# Swapping side chains on an antibody against an MmcQ/YjbR protein

Our target is an MmcQ/YjbR family DNA-binding protein from Actinomycetota: MPNWDDVVRIGSGLPEVEESTWYRTPSLKVRGKGFARLRTEDSAPDTGLVLMCSLEEKEALLASGDPAFFTTPHYDGYGAILVDLDRVDPQQLAELVEEAWRRKAPATVVRHHDG

We start from this antibody Fv, its heavy chain (HC) and light chain (LC) each numbered sequentially: VH: QVQLQQSGPRLVRPSQTLSLTCAISGDSISNVKVEWSWIRQSPSRGLEWLGRTYFRSKWKNDYAVSVKSRITVNPDTSRNQFTLQLNSVTPEDTALYYCARGFEHPSSIGVIYFDYWGQGTLVTVSS VL: QSALTQPASVSGSPGQSITISCTGTSSDGGRLNSVNWYQQHPDKAPKVLLYESDKLPSGVSSRFSGSKSGNTASLTISGLQAEDQADYHCSSDAGNEPHVFGGGTKLTVL

Here is the predicted structure of the unmutated complex.
């Protein structure tokens, strides 16, 4: 089962990524913009991950019926998907983390990465 | 509508403790999606964040390095307010003090901005 | 010394565009994170203009825009108006602190 250390390992393989540990929850940033963060233990499970994504991809993930993907009132209508790390497929997680990075990374960084 | 109302003395003697209160209406101090901060402003240092309190399964605090040894920020859930205590003040602590709510927009994870501010309290530290 | 550097003052004439810079400095070689911008009129609390460097909150005029390139963030005010005369502050997280402010910029509308 994936955990936050796996998310950090995936993200650290991408250009210009830094982990932030001073903020309220662990997060990953690219050039100072956050694209992944571990959801804090408020009224929700501790295993939740927040990833940046397009509204179109979010709707597709929620409509897929896969219980690993969900949303909350705070994120409804916004480009962020919540991921249950205890349920998500590890290969799909890696793809989603990279897509979150692409949404926040500068175009020059993405272009340099893609060659 | 969220409003932050400050109160507290405006004159404090050197070496004493500066104490201010921020009363919250239109939101709960226990709102897990926000944080509650004290920020001060002086001509010599501009805006300076001092510390915050926030609820995440329990109450937590973070303080600026420059004041960490002297500051306490305390929530009061029964009165829906929070306080600043700054010990051992000197004339360099003379400033306009603000309380403020920090909010993370759901499209900008990891970014907190101050969307509501108190009216400000000018505190003078002098003998 | 502040981790964020702003010019002390800028000026412009009504109808023109002006830009205010916010440049990060880091003793540990870090990069400038996303920047928030605040406007402050005399005797008033600051009011957020932009968050995450270029995002505009509801109710803020689209004459305000932002960008970040390298270690510098910029606030641009187009179609300058008399009521834009105010102090402008940038903020970001830096090192081990969640909120660091620049020194502020006084904008004068001539």
């Amino acid at each position: 089962m994936p955990n936050w250390d796996d998310v950090v390992r995936i993200g650290s393989g991408l250009p210009e990524v830094e982990e932030s540990t001073w903020y309220r929850t662990p997060s990953l940033k690219v050039r100072g913009k956050g694209f992944a963060r571990l959801r804090t233990e408020d009224s929700a499970p501790d295993t939740g991950l927040v990833l940046m994504c397009s509204l179109e991809e979010k709707e597709a993930l929620l409509a897929s019926g896969d219980p690993a993907f969900f949303t909350t009132p705070h994120y409804d209508g916004y480009g962020a998907i919540l991921v249950d790390l205890d349920r998500v497929d590890p290969q799909q997680l890696a793809e989603l983390v990279e897509e979150a990075w692409r949404r926040k990374a500068p175009a020059t960084v993405v272009r340099h990465h893609d060659g | 509508q969220v409003q932050l109302q400050q109160s507290g003395p405006r004159l404090v003697r050197p070496s004493q403790t500066l104490s201010l209160t921020c009363a919250i209406s239109g939101d709960s101090i226990s709102n897990v999606k926000v944080e509650w901060s004290w920020i001060r402003q002086s001509p010599s240092r501009g805006l300076e964040w001092l510390g915050r309190t926030y609820f995440r399964s329990k109450w937590k605090n973070d303080y600026a390095v420059s004041v960490k040894s002297r500051i306490t920020v305390n929530p009061d859930t029964s009165r829906n307010q929070f306080t600043l205590q700054l010990n051992s003040v000197t004339p360099e602590d003379t400033a306009l003090y603000y309380c403020a709510r920090g909010f993370e927009h759901p499209s900008s994870i990891g970014v907190i901005y101050f969307d509501y501010w108190g009216q400000g309290t000018l505190v003078t530290v002098s003998s | 010394q502040s981790a964020l550097t702003q010019p002390a003052s800028v000026s412009g004439s009504p109808g023109q565009s002006i830009t205010i810079s916010c440049t990060g400095t880091s003793s540990d070689g870090g990069r400038l994170n996303s920047v928030n911008w605040y406007q402050q009129h005399p005797d008033k609390a600051p009011k957020v203009l932009l968050y995450e460097s270029d995002k505009l909150p509801s109710g803020v005029s689209s004459r305000f825009s932002g960008s970040k390139s390298g270690n510098t963030a910029s606030l641009t005010i187009s179609g300058l108006q008399a009521e834009d005369q105010a102090d402008y502050h940038c903020s970001s997280d830096a090192g081990n602190e969640p909120h660091v402010f620049g020194g502020g910029t006084k904008l004068t509308v001539l």

Every complex here is a computer model, and every binding outcome is predicted from it rather than measured.

## HC Ser107 to Phe, LC Arg31 to Leu, LC Asn33 to Leu

With our first mutant, predicted affinity decreases sharply. In the starting design, the HC Ser107 backbone hydrogen-bonds to target Lys104, LC Arg31 forms salt bridges with target Glu16 and Glu18, and LC Asn33 rests against target Gly32. The mutant cannot be placed reliably. Losing the positive charge beside those glutamates may hurt, but we cannot separate the swaps.

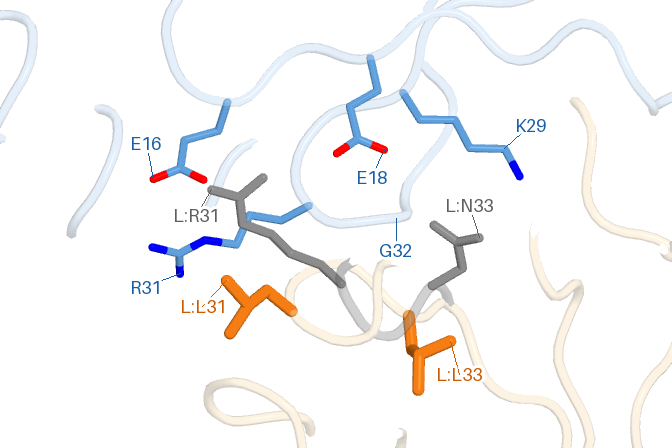
LC Asn33 to Leu and Arg31 to Leu are overlaid on the earlier pose, old side chains gray and new orange, with target Glu16, Glu18 and Gly32 in blue. Dashes in these pictures mark polar contacts in a single prediction; the text counts only contacts that most of the models share.

## HC Ile109 to Thr, HC Gly110 to Val, LC Asn96 to Thr

This set is predicted to be strongly deleterious. HC Ile109, in CDR-H3, nestles against target Met52 and the strand from Gly34 to Arg37, while the other swapped residues only graze the target. No dependable pose emerges, but smaller, more polar threonine probably covers that patch poorly.

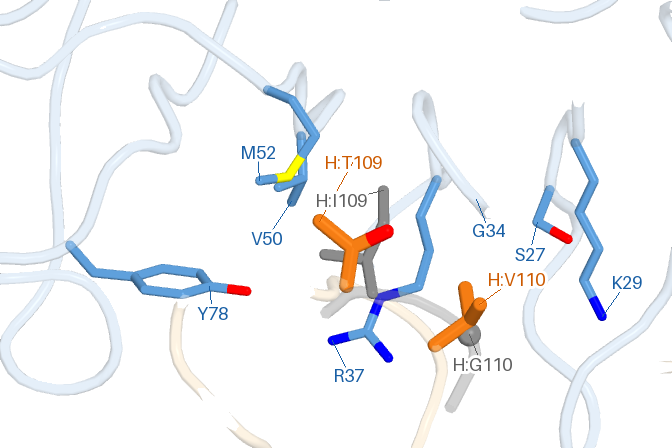
HC Ile109 to Thr and Gly110 to Val appear with target Gly34, Arg37 and Met52.

## HC Ser57 to Arg, HC Lys60 to Arg, HC Glu104 to Thr

Again, predicted affinity decreases steeply. Beforehand, HC Ser57 and Lys60 skim target Glu41, and HC Glu104 pairs with target Arg37 while its backbone bonds to target His74. Added positive charge may suit this arginine-bearing surface badly, though we have no trustworthy pose to check.

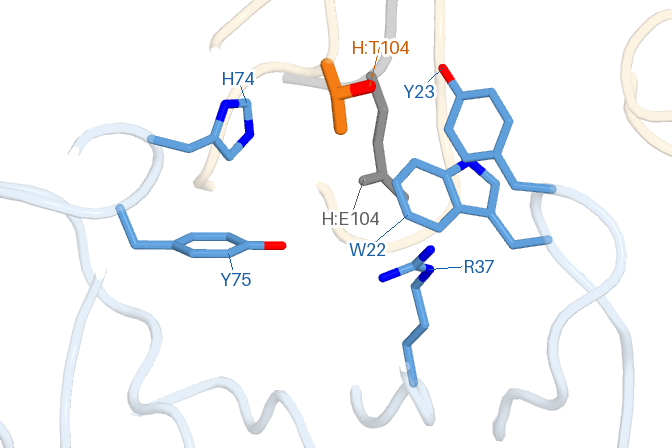
HC Glu104 to Thr is shown with target Arg37 and His74.

## HC Phe55 to Gln, HC Phe103 to Tyr, LC Glu52 to Lys

These swaps are predicted to be highly deleterious, and the mutant's placement is uncertain. Originally, HC Phe55 has no stable contact, HC Phe103 leans on target His74, and LC Glu52 lies against target Lys33 and pairs with target Lys104. Another lysine there would plausibly be repelled.

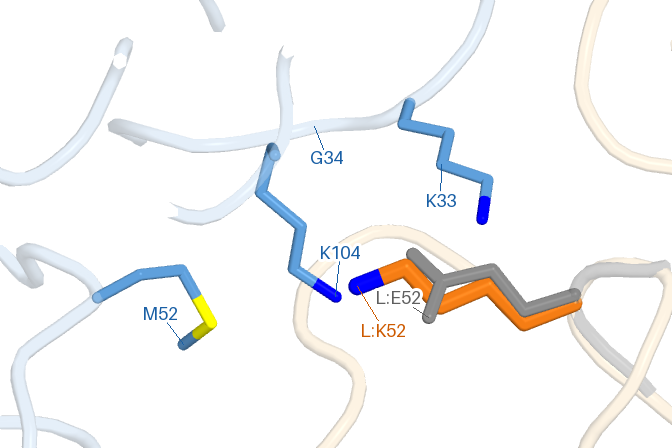
LC Glu52 to Lys is overlaid on the earlier pose beside target Lys33 and Lys104.

## HC Arg56 to Thr, HC Gly110 to Asp, LC Asp93 to Tyr

Here predicted affinity increases, and this mutant replaces the start as the running best. Where glycine only brushes the target, HC Asp110 forms salt bridges with target Lys29 and Arg37, hydrogen-bonds to Ser27 and lies against Trp22 and Tyr23. LC position 93 trades its salt bridge with target Lys29 for aromatic contact with target Trp22, and HC Thr56 removes a positive charge near target Arg24. The new aspartate looks helpful, but the swaps share the credit.

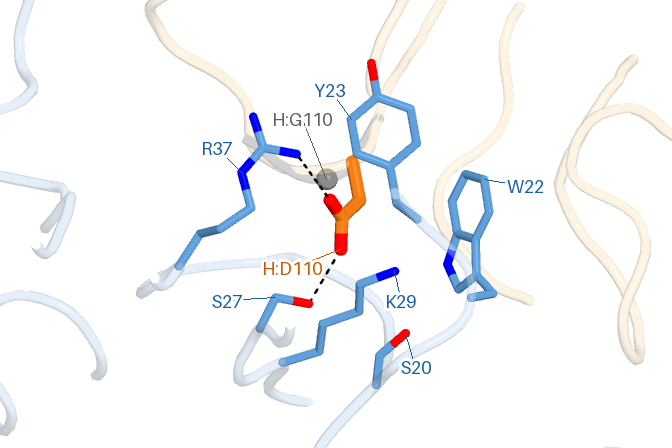
HC Gly110 to Asp appears among target Ser27, Lys29 and Arg37.

## HC Lys60 to Tyr, HC His105 to Val, LC Arg31 to Ser

Against the new running best, predicted affinity decreases greatly, with no convincing pose. HC Lys60 has no steady partner to lose, but HC His105 contacts target Tyr78 and LC Arg31 pairs with target Glu18. Losing either the ring or that charge could be costly.

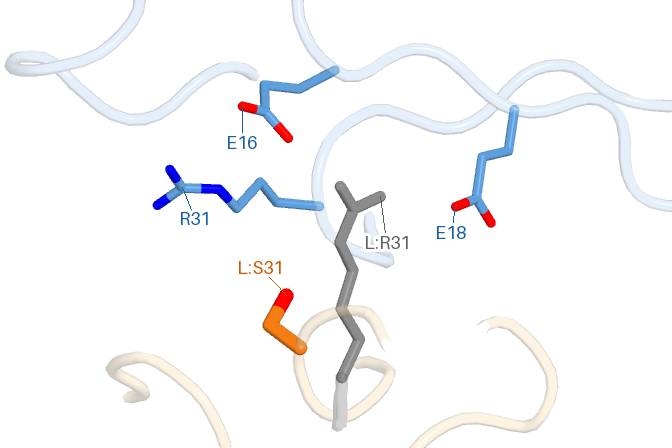
LC Arg31 to Ser is overlaid on the earlier pose near target Glu16 and Glu18.

## HC Arg52 to Leu, HC Ser107 to Trp

This pair is predicted to be deleterious. HC Leu52 keeps the contact with target Tyr23, and HC Trp107 keeps the backbone bond to target Lys104 while reaching target Tyr78. But the pose shifts: despite a new LC contact with target Tyr23, HC Val32 and Val34 lose their backbone bonds to target Arg24, and HC Phe103 leaves target His74. A local gain, it seems, can cost more elsewhere.

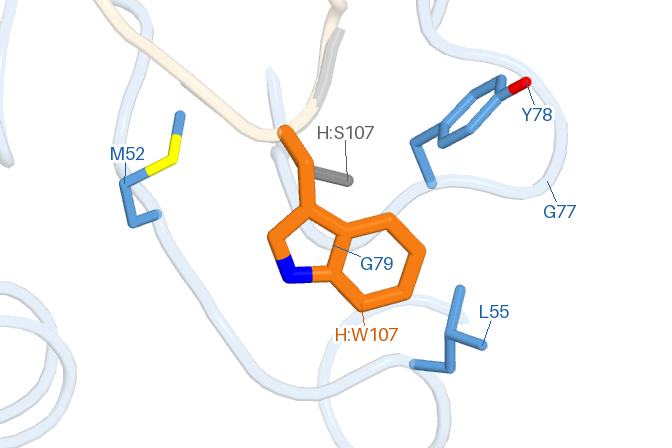
HC Ser107 to Trp is shown with target Met52, Tyr78 and Gly79.

## HC Ser57 to Asp, HC Asp110 to Trp, LC Asp54 to Glu

Predicted affinity decreases dramatically. In the running best, HC Ser57 is peripheral, LC Asp54 pairs with target Lys33, and HC Asp110 bridges target Lys29 and Arg37. Bulky, uncharged tryptophan between those basic residues is a natural suspect, though no reliable pose confirms it.

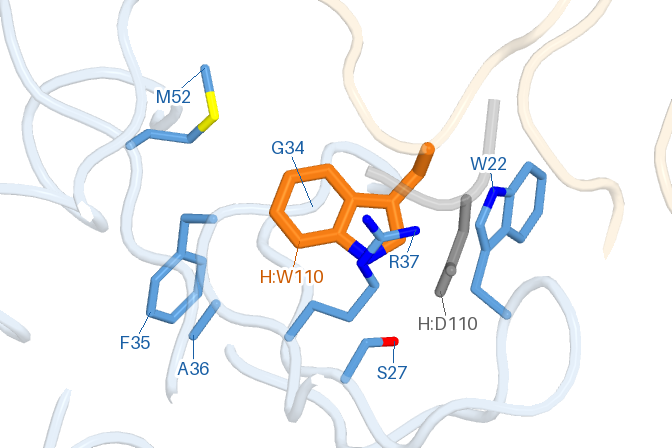
HC Asp110 to Trp appears with target Trp22, Ser27 and Arg37.

## HC Glu35 to Lys, HC Pro106 to Val, LC Tyr93 to Lys

This mutant is predicted to be severely deleterious, and its pose is unresolved. Before the swaps, HC Glu35 grazes target Tyr23 and Arg24, HC Pro106 fits against target His74, Tyr75 and Tyr78, and LC Tyr93 meets target Trp22. We may be spoiling ring contacts while adding positive charge near basic residues.

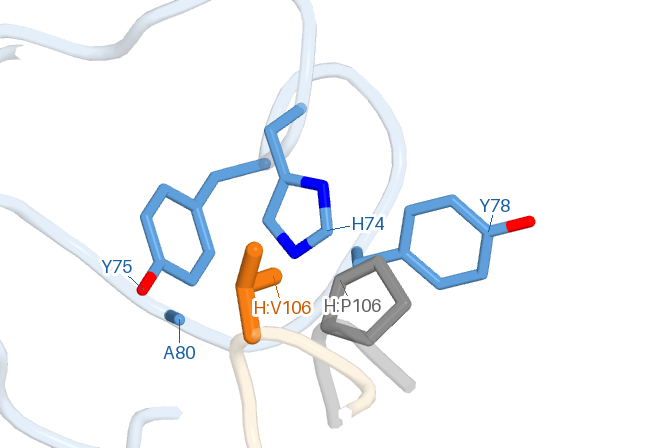
HC Pro106 to Val is overlaid on the earlier pose against target His74, Tyr75 and Tyr78.

## HC Thr56 to Arg, HC Glu104 to Asp, LC Arg31 to Lys

Now predicted affinity increases greatly, and all these swaps enter the running best. HC Asp104 gives up glutamate's bonds to target Arg37 and His74 and simply rests on that histidine. LC Lys31 keeps the salt bridge to target Glu18 and lies against it. The restored HC Arg56, like the threonine, makes only glancing contact.

Notice that the pose shifts. CDR-H1 releases target Arg24, and HC Val32 and Lys33 hydrogen-bond to target His74 and Pro73, respectively. That reseating may explain the gain, though we cannot assign it to one swap.

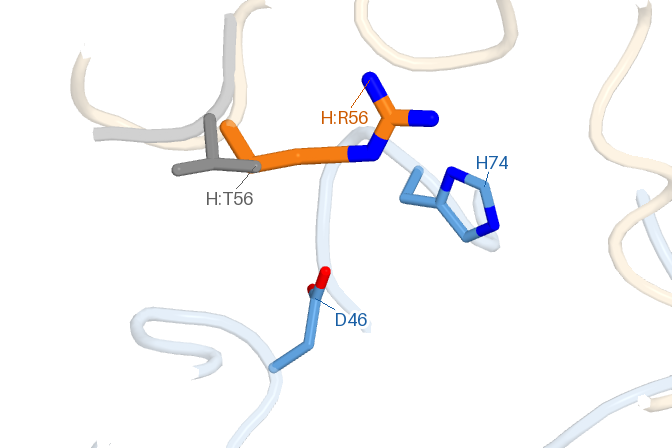
HC Thr56 to Arg appears near target Asp46 and His74, with the old binder overlaid on the new pose.

## HC Ile109 to Asn, HC Asp110 to Val

Together these are predicted to be strongly deleterious, leaving no credible pose. Polar asparagine replaces the isoleucine covering the patch around target Phe35 and Met52, and valine cannot keep aspartate's salt bridge to target Lys29. Both plausibly mismatch their surroundings.

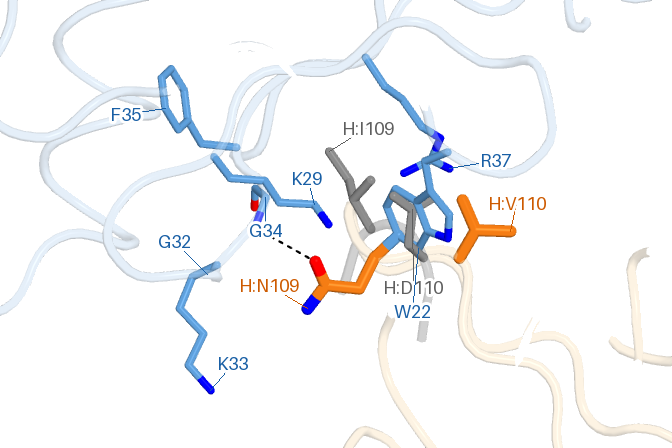
HC Ile109 to Asn and Asp110 to Val are shown with target Lys29, Phe35 and Arg37.

## HC Ser57 to Thr, LC Tyr93 to His, LC Gly95 to Gln

This combination is predicted to be neutral, so the running best stands. LC His93 preserves tyrosine's contact with target Trp22 and its hydrogen bond to target Lys29, suggesting either polar ring serves. HC position 57 moves its hydrogen bond from target Ala44 to Ser43. LC Gln95 reaches target Trp22, where glycine only skims Tyr23, yet there is no net gain.

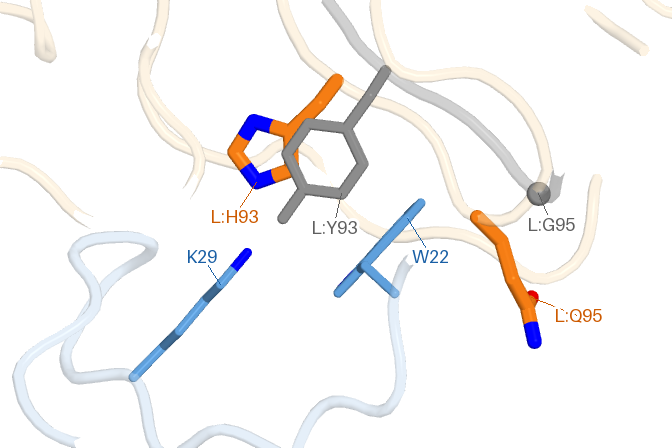
LC Tyr93 to His and Gly95 to Gln appear beside target Trp22 and Lys29.

## HC Ile109 to Lys, LC Asp54 to Gln

Predicted affinity decreases sharply, and the antibody sits in a different pose. HC Lys109 abandons isoleucine's patch and hydrogen-bonds to target Thr40, while LC Gln54 loses the salt bridge to target Lys33. The cost of burying a charge may drive this rearrangement.

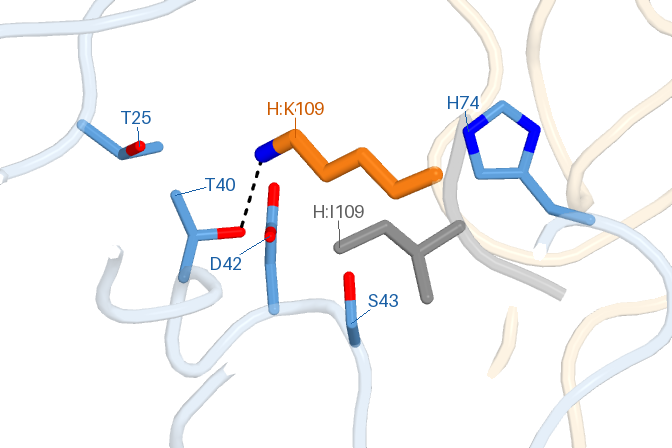
HC Ile109 to Lys appears near target Thr40 and Asp42, with the old binder overlaid on the new pose.

## HC Arg56 to Tyr, HC Ser57 to Gly

These CDR-H2 swaps are predicted to be deleterious. Unlike the loosely engaged arginine, HC Tyr56 settles against target Arg39 and Glu41, but HC Gly57 loses serine's hydrogen bond to target Ala44. HC Val32 and Lys33 also lose their bonds to target His74 and Pro73, which may outweigh the new contacts.

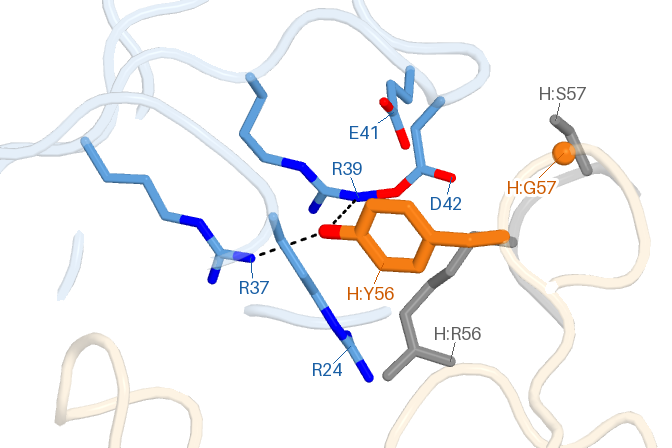
HC Arg56 to Tyr and Ser57 to Gly appear near target Arg39 and Glu41, with the old binder overlaid on the new pose.

## HC Arg52 to Lys, LC Gly29 to Leu

This mutant is predicted to be beneficial and becomes the running best. The swapped residues' own contacts don't explain why: HC Lys52 loses arginine's hydrogen bond to target Tyr23, and LC position 29 has no steady contact either way. The effect may be indirect, since nearby LC Lys31 and Leu32 gain backbone hydrogen bonds to target Gly32 and Lys29, respectively.

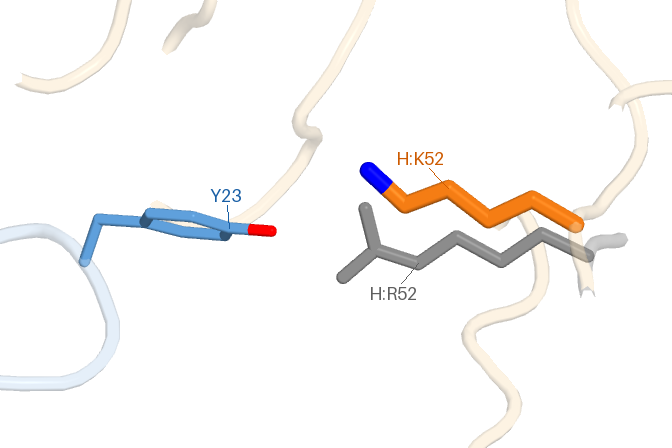
HC Arg52 to Lys is shown with target Tyr23.

## HC His105 to Val, HC Ser108 to Asp, LC Asn96 to Phe

Predicted affinity decreases steeply, and the model finds no secure placement. Beforehand, HC Ser108 lightly touches target Met52 and Lys104, LC Asn96 grazes target Tyr23, and HC His105 rests on target Tyr78. Both mutants carrying HC Val105 fare badly, hinting that the ring matters, but neither isolates it.

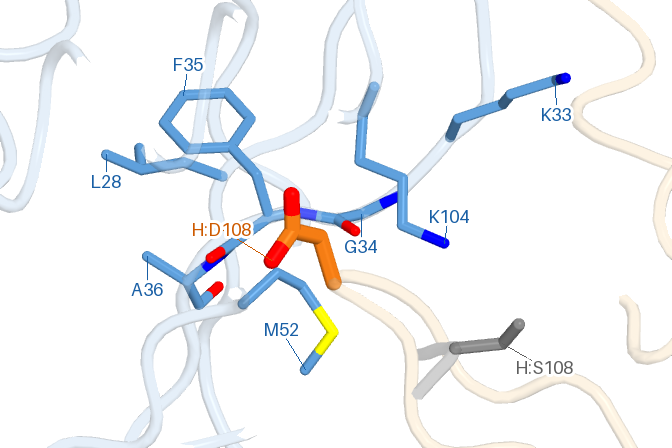
HC Ser108 to Asp is overlaid on the earlier pose near target Met52 and Lys104.

## What this target wants from a binder

Our best design carries HC Arg52 to Lys, Glu104 to Asp and Gly110 to Asp, plus LC Gly29 to Leu, Arg31 to Lys and Asp93 to Tyr. Its predicted affinity is far above the start's, and its interface is modelled with confidence.

Here is its sequence: VH: QVQLQQSGPRLVRPSQTLSLTCAISGDSISNVKVEWSWIRQSPSRGLEWLGKTYFRSKWKNDYAVSVKSRITVNPDTSRNQFTLQLNSVTPEDTALYYCARGFDHPSSIDVIYFDYWGQGTLVTVSS VL: QSALTQPASVSGSPGQSITISCTGTSSDLGKLNSVNWYQQHPDKAPKVLLYESDKLPSGVSSRFSGSKSGNTASLTISGLQAEDQADYHCSSYAGNEPHVFGGGTKLTVL

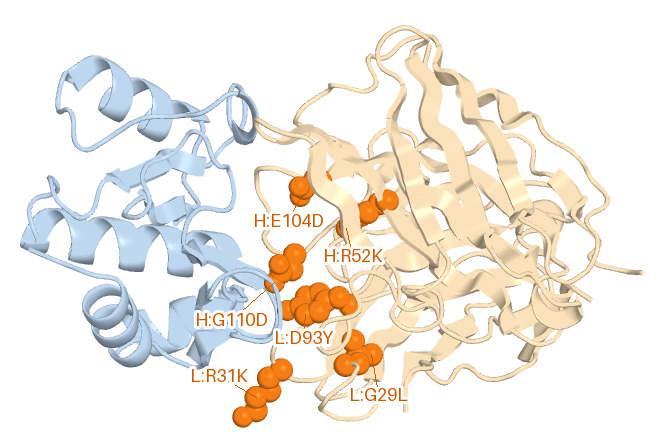
The whole final complex shows the target in pale blue and the binder in pale orange, with side chains that differ from the start as orange spheres.

So what do the predictions favor? In CDR-H3, they favor hydrophobic HC Ile109 on the patch around target Phe35 and Met52, beside a small acid, HC Asp110, that pairs with target Lys29 and Arg37. The rings of HC Phe103, His105 and Pro106 gather around target Tyr78, while HC Asp104 and CDR-H1 hold the region around target His74.

On the light chain, they favor complementary charges: positive at LC position 31 for target Glu18, and negative at LC positions 52 and 54 for target Lys104 and Lys33. LC position 93 suits a hydrogen-bonding ring, tyrosine or histidine, against target Trp22 and Lys29.

The predictions argue against polar or charged residues at HC position 109, hydrophobic ones at HC position 110, large aromatics at HC position 107, and new contacts that dislodge CDR-H1. Because every mutant combines swaps, each of these preferences remains an inference.